The target is BstYI from Chloroflexota, or possibly one domain of it. Its site combines a largely hydrophobic helical surface, including Tyr114, Phe115, Phe118, Tyr119 and Leu166, with a loop carrying Val83, Trp86 and Leu91 and a strand at Gly94 and Asn95.

No assay was run, so every structure and every effect on binding below is a model's prediction. Each candidate makes changes to the incumbent, the best design so far, beginning with a three-helix minibinder of 72 residues.

Target sequence: MRAAYEYSHLGGSEILRSRFPEIDAAIQDVITGIGSDFRTKRSAEKTMKGKMLFSPKAINAAFRAEFNARGFQELKRSVKPDVPGWDTSQLRPGNKQIDFARDRVLVEVQLGKYFAMFYDMAKLEYFYRQNEADVGVEIVPSHRLAAEMSSGVGRGEMLVTDIIGLQRQFPTFPVKVIFIEPD

Starting binder: VRRRSSTALIELLIEIVEDFLEEGKDADADEVEGYISLLAERMGDAPEEEAAKLSRLLKKLVELAEELRRRE

A model of the two together, with the target as the first chain:
């Protein structure tokens, strides 16, 4: 894979490059190092019958192997819902989970639905507010890559459009959004 | 004072949740519970005309989260 383009929210790219140059380089090496040989999913969709699509599962597995090899680890915290005035006895503790953390840099690879992609901004903000991170990185498919995946894959361009439309009101912390596509 | 910024995020969250619920696809219970928290946190700032919709969406999300947890 290659990083086709990026978006810097609240100086995310600049913070990553200036304060975490080794981690910035490691993220780029992961993206290039996984390659692009993931057209392994045969489509049964009517308009794409027999076409080979990119497998999100295979891409995610490759990212996990390469990030783990470079000292990135899962970050997970148990979180109990606490809504004032509500009886929360029916709500069980959940988790906030980030795929790849190294030092104060948090990285998500998001090849799923837009629902999950936008929620990643809230997860990164949670850890930033807990003083467990300085910068977030969201790795998303470009529209070109998403067009070669199943029809439900979220669009990273829409994430950036929505963040711009919120005019720095959300997320309230530095994030770099990296758009990936096949070589 | 206008609540333009609070209104914009609330409206976007409603749209995202409604689109997700209409698709009827499986989701991670942690993600659904995350959206419950996002919406609940913002109910106090919601315009009165949005409050009924937020309450209805929260109820649907809670029911979904409970179902997803039972499957775990």
């Amino acid at each position: 894979m290659r990083a086709a383009y990026e978006y810097s929210h609240l100086g995310g790219s600049e913070i990553l490059r200036s304060r975490f140059p080794e981690i910035d380089a490691a993220i780029q090496d992961v993206i290039t190092g996984i390659g692009s040989d993931f057209r392994t999913k045969r489509s049964a969709e009517k308009t794409m019958k027999g076409k080979m699509l990119f497998s999100p599962k295979a891409i995610n597995a490759a990212f996990r192997a390469e990030f783990n090899a470079r000292g990135f680890q899962e970050l997970k915290r148990s979180v109990k819902p606490d809504v004032p005035g509500w009886d929360t006895s029916q709500l069980r503790p959940g988790n906030k989970q980030i795929d790849f953390a190294r030092d104060r840099v948090l990285v998500e690879v998001q090849l799923g639905k837009y629902f999950a992609m936008f929620y990643d901004m809230a997860k990164l903000e949670y850890f930033y507010r807990q003083n467990e991170a300085d910068v977030g990185v969201e790795i998303v498919p470009s529209h070109r890559l998403a067009a070669e995946m199943s029809s439900g894959v979220g669009r990273g361009e829409m994430l950036v459009t929505d963040i711009i439309g919120l005019q720095r009101q959300f997320p309230t912390f530095p994030v770099k959004v990296i758009f990936i596509e096949p070589d | 004072v206008r609540r333009r910024s609070s209104t914009a995020l609330i409206e976007l969250l409603i749209e995202i949740v409604e689109d997700f619920l209409e698709e009827g696809k499986d989701a991670d219970a942690d993600e659904v519970e995350g959206y419950i928290s996002l919406l609940a946190e913002r109910m106090g700032d919601a315009p009165e005309e949005e409050a009924a919709k937020l309450s209805r969406l929260l109820k649907k999300l809670v029911e979904l989260a409970e179902e997803l947890r039972r499957r775990e």

## Candidate 1: p.Asp19Glu/p.Arg69Gln

Binder Asp19 in helix 1 has no stable contact, and Arg69 in helix 3 only grazes target Pro93 and Gly94. The pair barely moves predicted binding, so the starting design stays. Glu19 remains unengaged, while Gln69 lies against target Leu91 and Arg92 and hydrogen-bonds to the Gln90 and Arg92 backbone. Binder Tyr35 loses its bond to the target's Tyr119 backbone, which may offset that gain.

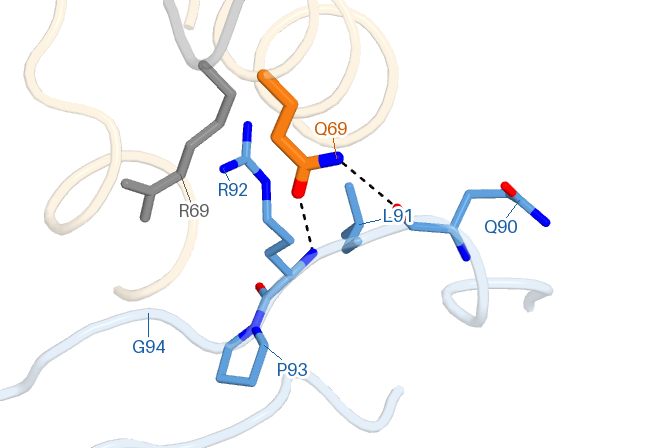
The p.Arg69Gln change, old side chain gray and new orange, with target Gln90 through Gly94 in blue. Only one of the repeated predictions is pictured each time, with dashes for its possible hydrogen bonds; some don't hold up in repeat predictions, and the text doesn't count them.

## Candidate 2: p.Ile16Ser/p.Phe20Met

In helix 1, binder Ile16 nestles against target Tyr114, Phe115 and Phe118, and binder Phe20 meets Phe115. Owing to these changes, the modelled complex weakens greatly, and both are dropped. The binder cannot be placed reliably, so its new contacts are unknown. Putting a small polar serine against an aromatic cluster is a plausible cause, but Met20 may contribute.

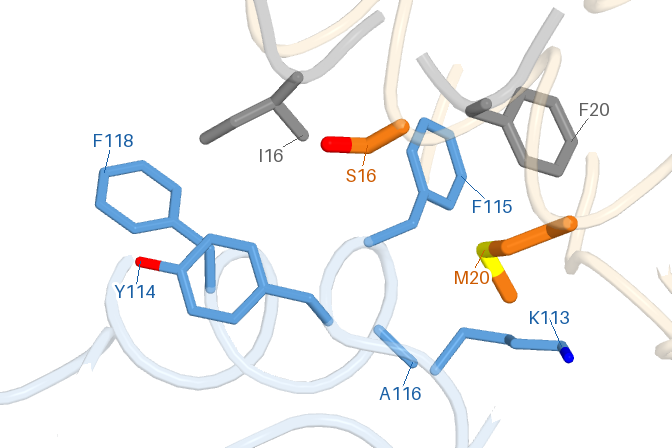
The p.Ile16Ser/p.Phe20Met variant laid onto the earlier pose, with target Tyr114, Phe115 and Phe118.

## Candidate 3: p.Phe20Val/p.Ser55Arg

Binder Phe20 rests on target Phe115, while Ser55 in helix 3 has no lasting contact. The changes seem to help predicted binding, and this becomes the incumbent. Val20 still meets Phe115, and Arg55 brushes target Trp86. Binder Glu23, Tyr35 and Leu38 gain contact with target Phe115, Phe118 and Phe170 respectively, while binder Leu13 leaves Phe118. The smaller valine may let its neighbours settle closer, though neither change is tested alone.

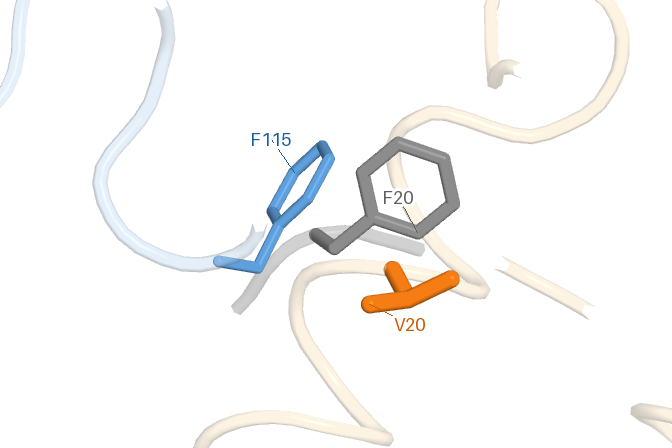
The p.Phe20Val change beside target Phe115.

## Candidate 4: p.Leu58Ile

Binder Leu58 in helix 3 lies against target Trp86. This change is worth a look, because it improves predicted binding, and it joins the incumbent. Ile58 itself has no stable target contact. Instead, binder Ile36 gains target Val83 and Trp86, and binder Asp30 gains Gly94, while binder Leu38 and Lys59 leave Phe170 and Trp86 respectively. Branching nearer the backbone may repack the helices so that helix 2 meets the target loop better.

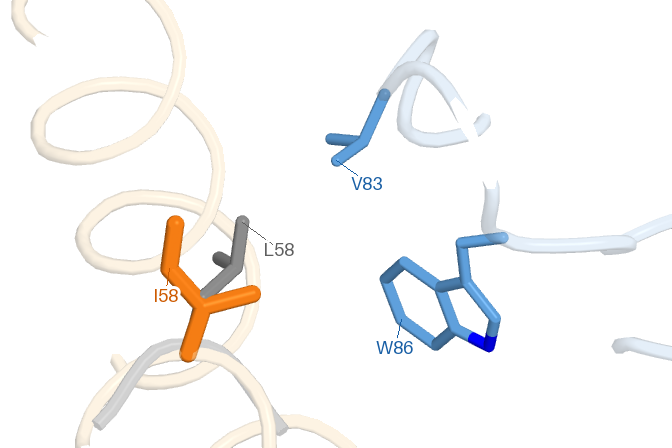
The p.Leu58Ile change with target Val83 and Trp86.

## Candidate 5: p.Asp19Glu

Binder Asp19 now skims target Phe115. With this change, the modelled complex holds about as before, and the incumbent stays. Glu19 skims the same ring, so the longer acid apparently finds nothing new at this edge.

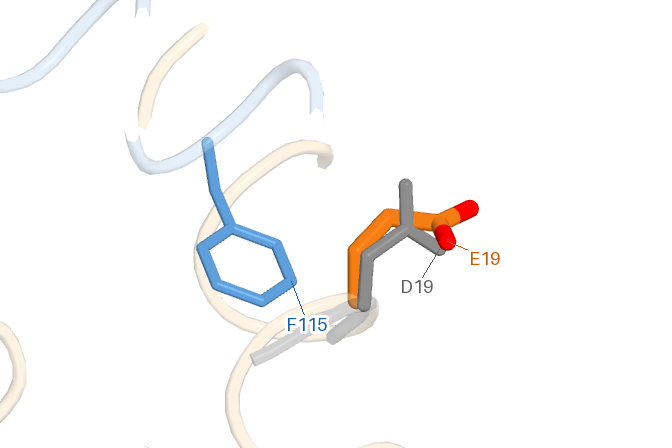
The p.Asp19Glu change near target Phe115.

## Candidate 6: p.Asp19Glu/p.Arg69Gln

In this incumbent, binder Asp19 grazes target Phe115 and binder Arg69 rests on target Leu91. The pair seems to hurt predicted binding and is dropped. Gln69 contacts Leu91 and Arg92 and bonds to the latter's backbone, but binder Ile36 leaves target Val83 and Trp86, and binder Val62 also leaves Trp86. Since Glu19 alone is neutral, Gln69 is the likely cause. The same pair is harmless in the starting design, perhaps because that has no Ile36 packing to lose.

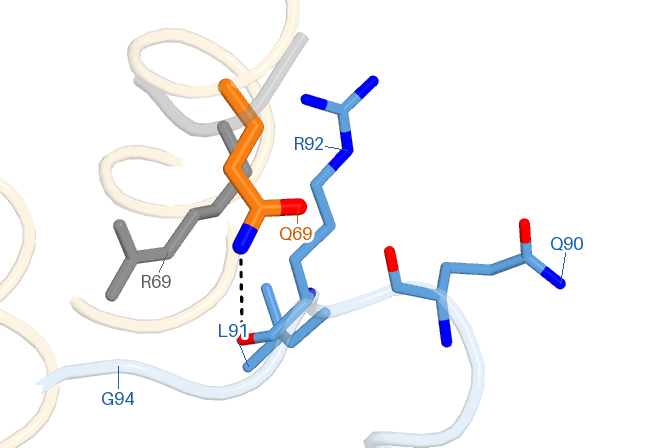
The p.Arg69Gln change with target Gln90, Leu91, Arg92 and Gly94.

## Candidate 7: p.Glu66Ala

Binder Glu66 in helix 3 lies along target Trp86 and hydrogen-bonds to it. The change impairs predicted binding, so Glu66 stays. Ala66 only brushes target Leu91. Binder Ile36, Val62 and Ala65 lose Trp86, while Ile58 and Lys59 pick it up. The glutamate probably holds the tryptophan in a favorable position, which a methyl group cannot do.

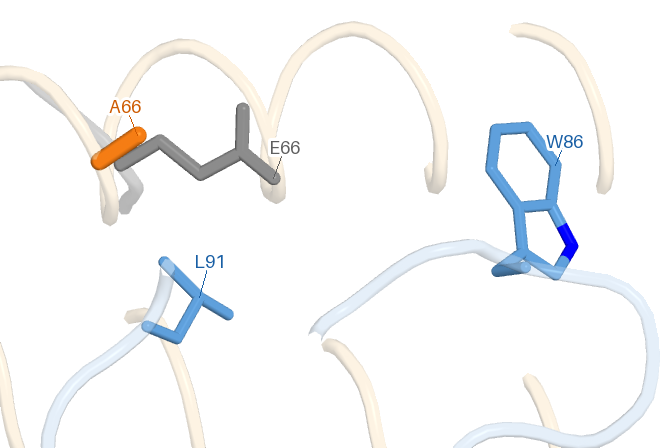
The p.Glu66Ala change with target Trp86 and Leu91.

## Candidate 8: p.Ala8Lys/p.Lys59Asp

Binder Ala8 in helix 1 just reaches target Leu166, and Lys59 in helix 3 has no persistent contact. Owing to the pair, the predicted complex weakens, and the incumbent stays. Lys8 meets target Gly165, and Asp59 hydrogen-bonds to target Trp86, which trades binder Ile36, Val62 and Ala65 for Arg55 and Ile58. The new bond may draw the ring out of its seat, though the two changes are not separated.

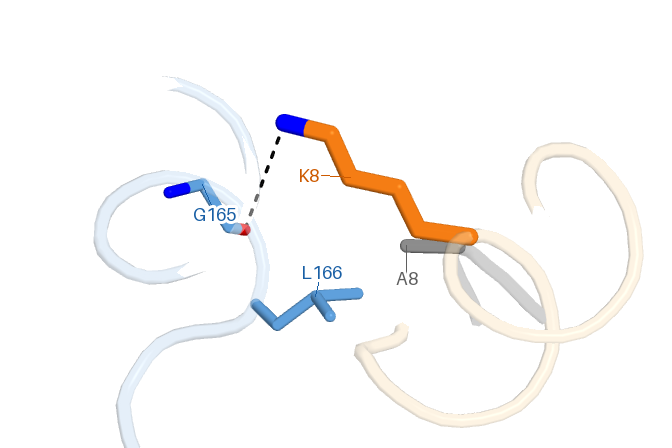
The p.Ala8Lys change with target Gly165 and Leu166.

## Candidate 9: p.Asp19Met

Binder Asp19 sits at the fringe of target Phe115. The change seems to do nothing to predicted binding and is not kept. Met19 makes the same glancing contact, suggesting that the position is too peripheral for a hydrophobic side chain to pay off.

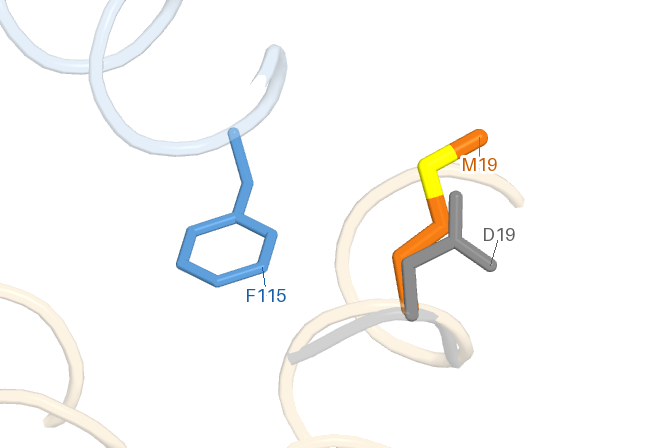
The p.Asp19Met change near target Phe115.

## Candidate 10: p.Glu72Lys

Glu72, the binder's last residue, lightly touches target Arg92. The change impairs predicted binding and is dropped. The Lys72 backbone bonds to Arg92, but binder Ala65 leaves target Trp86, Glu66 loses its bond to that residue, and binder Arg69 leaves target Leu91. A positive charge near Arg92 may unsettle the end of helix 3.

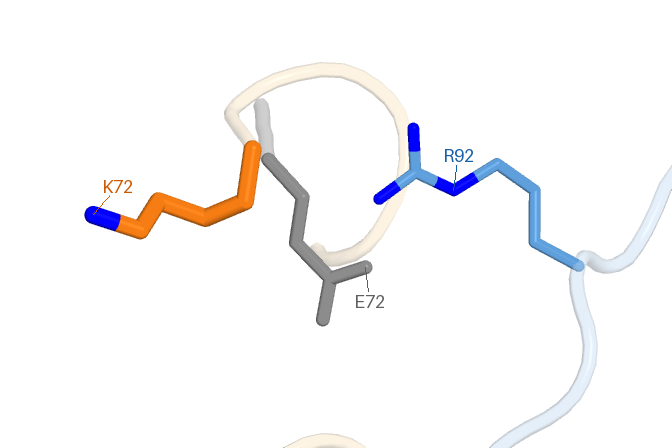
The p.Glu72Lys change beside target Arg92.

## Candidate 11: p.Ala27Val/p.Arg69Gln

Ala27, in a binder loop, has no stable contact, while binder Arg69 leans on target Leu91. Owing to these changes, the modelled complex weakens, and neither is kept. Val27 reaches target Phe115, and Gln69 keeps Leu91 while adding packing and hydrogen bonds with target Arg92. Binder Ile36 and Val62 lose their hold on the target loop as in candidate 6, which points toward Gln69 without clearing Val27.

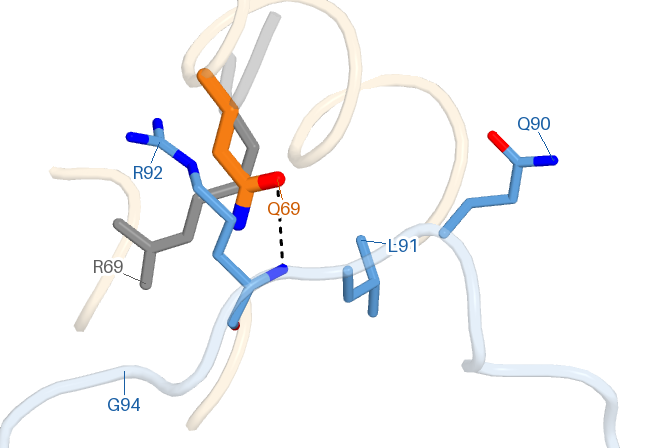
The p.Arg69Gln change beside target Gln90, Leu91, Arg92 and Gly94.

## Candidate 12: p.Asp19Glu/p.Glu66Ala

Binder Asp19 grazes target Phe115, and binder Glu66 packs and bonds with target Trp86. The pair seems to hurt predicted binding, so the incumbent stays. Glu19 still grazes Phe115, Ala66 scarcely reaches target Gln90 and Leu91, and binder Ile36 and Val62 lose Trp86. Given each change's result alone, losing Glu66 is the likely cause.

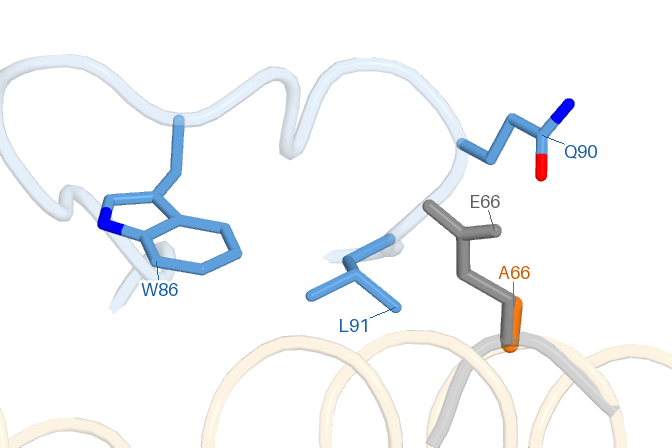
The p.Glu66Ala change with target Trp86, Gln90 and Leu91.

## Candidate 13: p.Ala40Val

Binder Ala40 in helix 2 sits against target Val83. The change leaves predicted binding about level and is not kept. Val40 meets the same residue, so there appears to be room for extra bulk but little reward.

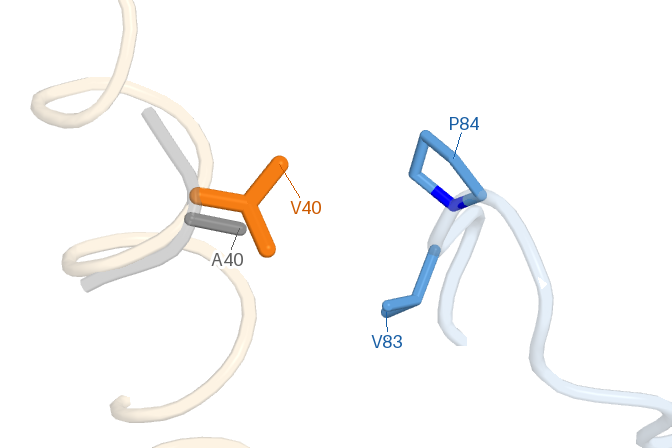
The p.Ala40Val change with target Val83 and Pro84.

## Candidate 14: p.Asp30Trp

Binder Asp30 in helix 2 fits against target Gly94 and Asn95, bonding to the Asn95 backbone. Owing to this change, the predicted complex weakens sharply, and Asp30 stays. Trp30 only skims target Asn95 and Tyr119. Binder Glu23, Glu31 and Ile36 lose target Phe115, Tyr119 and Val83 respectively, despite some new contacts elsewhere. The bulky ring probably both removes a polar anchor and shifts the binder.

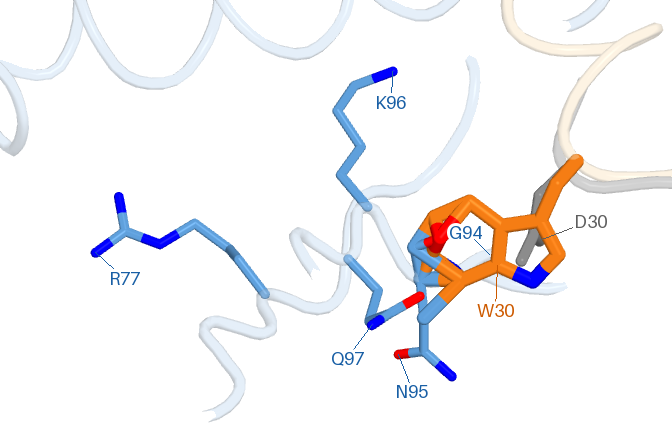
The p.Asp30Trp change with target Arg77 and Gly94 through Gln97.

## Candidate 15: p.Glu33Asp

Binder Glu33 in helix 2 rests on target Pro81. The change seems to hurt predicted binding and is dropped. Asp33 keeps Pro81, and binder Asp26 gains a salt bridge to target Lys113, but binder Ile36 and Ala65 come off the target loop. Because the charge is unchanged, the shorter side chain is the likely problem.

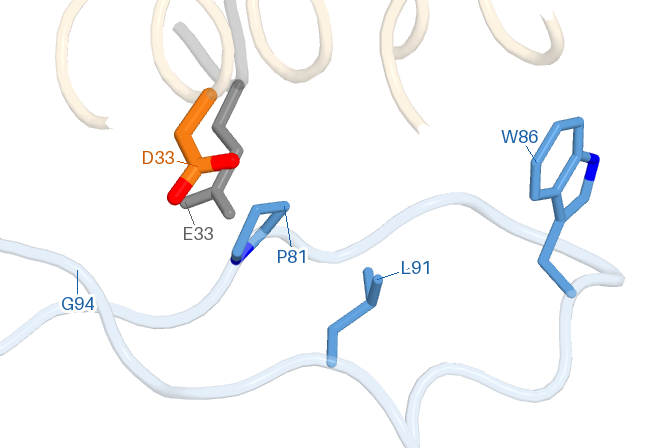
The p.Glu33Asp change with target Pro81, Trp86, Leu91 and Gly94.

## Candidate 16: p.Ser6His

Binder Ser6 in helix 1 bonds through its backbone to target Gln169. The change hardly moves predicted binding, and the incumbent stays. His6 merely brushes Gln169, suggesting that this particular bond contributes little.

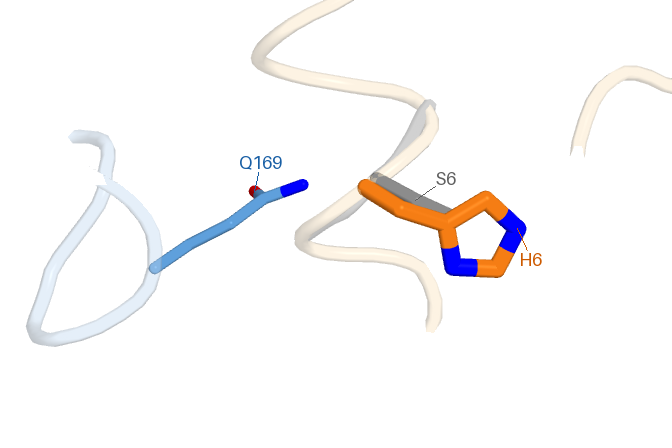
The p.Ser6His change beside target Gln169.

## Candidate 17: p.Glu33Ile/p.Val62Ile

Binder Glu33 contacts target Pro81, and binder Val62 in helix 3 contacts target Trp86. With both changed, the modelled complex holds about as before, and neither is kept. The isoleucines retain those partners, and Ile33 adds target Gly94. Binder Ile36 and Ala65 lose the target loop, but binder Ile58, Lys59 and Arg69 gain contacts along it and may compensate. Position 33 apparently needs no charge, at least alongside Ile62.

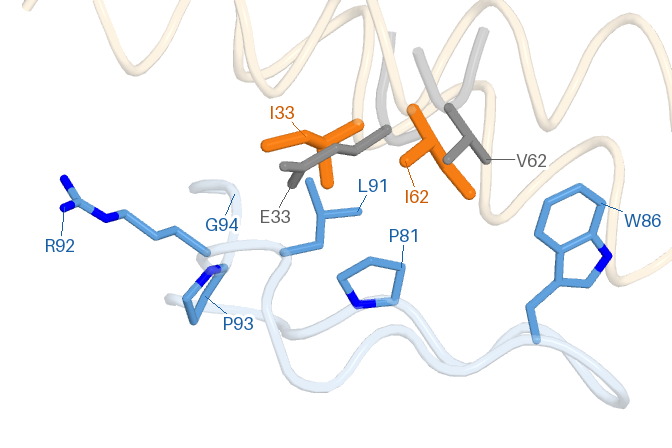
The p.Glu33Ile/p.Val62Ile changes with target Pro81, Trp86 and Leu91 through Gly94.

## Candidate 18: p.Glu31Asp

Binder Glu31 in helix 2 spans target Ala116 and Tyr119. The change impairs predicted binding and is dropped. Asp31 keeps only Tyr119, while binder Asp30 loses target Gly94 and binder Ile36 loses Val83 and Trp86. Glutamate's extra reach probably helps seat helix 2.

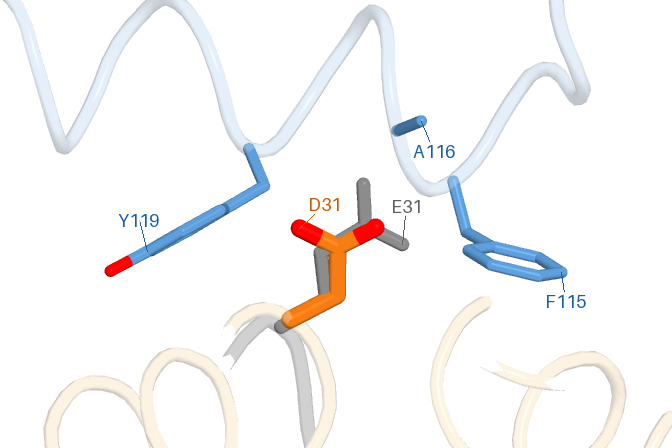
The p.Glu31Asp change with target Phe115, Ala116 and Tyr119.

## What this target wants

The best design is candidate 4, carrying p.Phe20Val/p.Ser55Arg/p.Leu58Ile. It is predicted to bind far better than the start, with a confidently modelled interface.

Final binder: VRRRSSTALIELLIEIVEDVLEEGKDADADEVEGYISLLAERMGDAPEEEAAKLRRLIKKLVELAEELRRRE

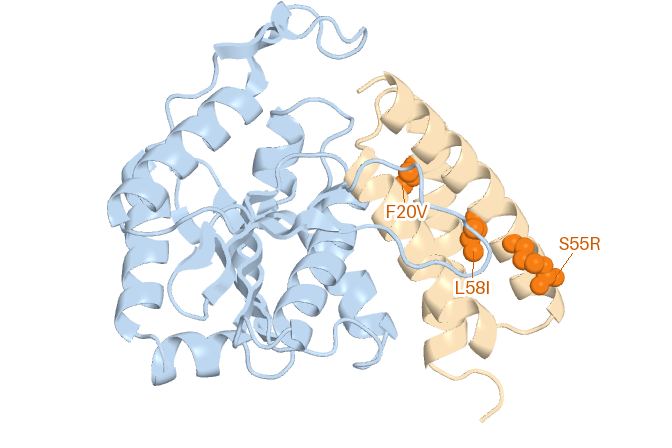
The final complex, target pale blue and binder pale orange, with side chains that differ from the start as orange spheres.

The predictions favor hydrophobic cover for the target's helical surface. Binder Leu9 meets Leu166 and Phe170, while binder Leu12, Ile16, Val20 and Tyr35 cover the aromatic cluster around Phe115 and Phe118. At its rim, binder Glu23 forms a salt bridge with target Lys113. In helix 2, the predictions favor a compact Asp30 bonded to the target's Asn95 backbone, and glutamate over aspartate at 31 and 33.

Target Trp86 appears best held by binder Ile36, Val62 and Ala65, with a hydrogen bond from Glu66, indirect support from Ile58, and Arg69 on nearby target Leu91. Binder positions 6, 19 and 40 tolerate the changes tried without gaining from them.

The predictions argue against a bulky ring at 30, serine at 16 paired with methionine at 20, alanine at 66, lysine at 72, and lysine at 8 paired with aspartate at 59. They also counsel caution over new hydrogen bonds, such as those from Gln69, that come at the expense of the packing around Trp86.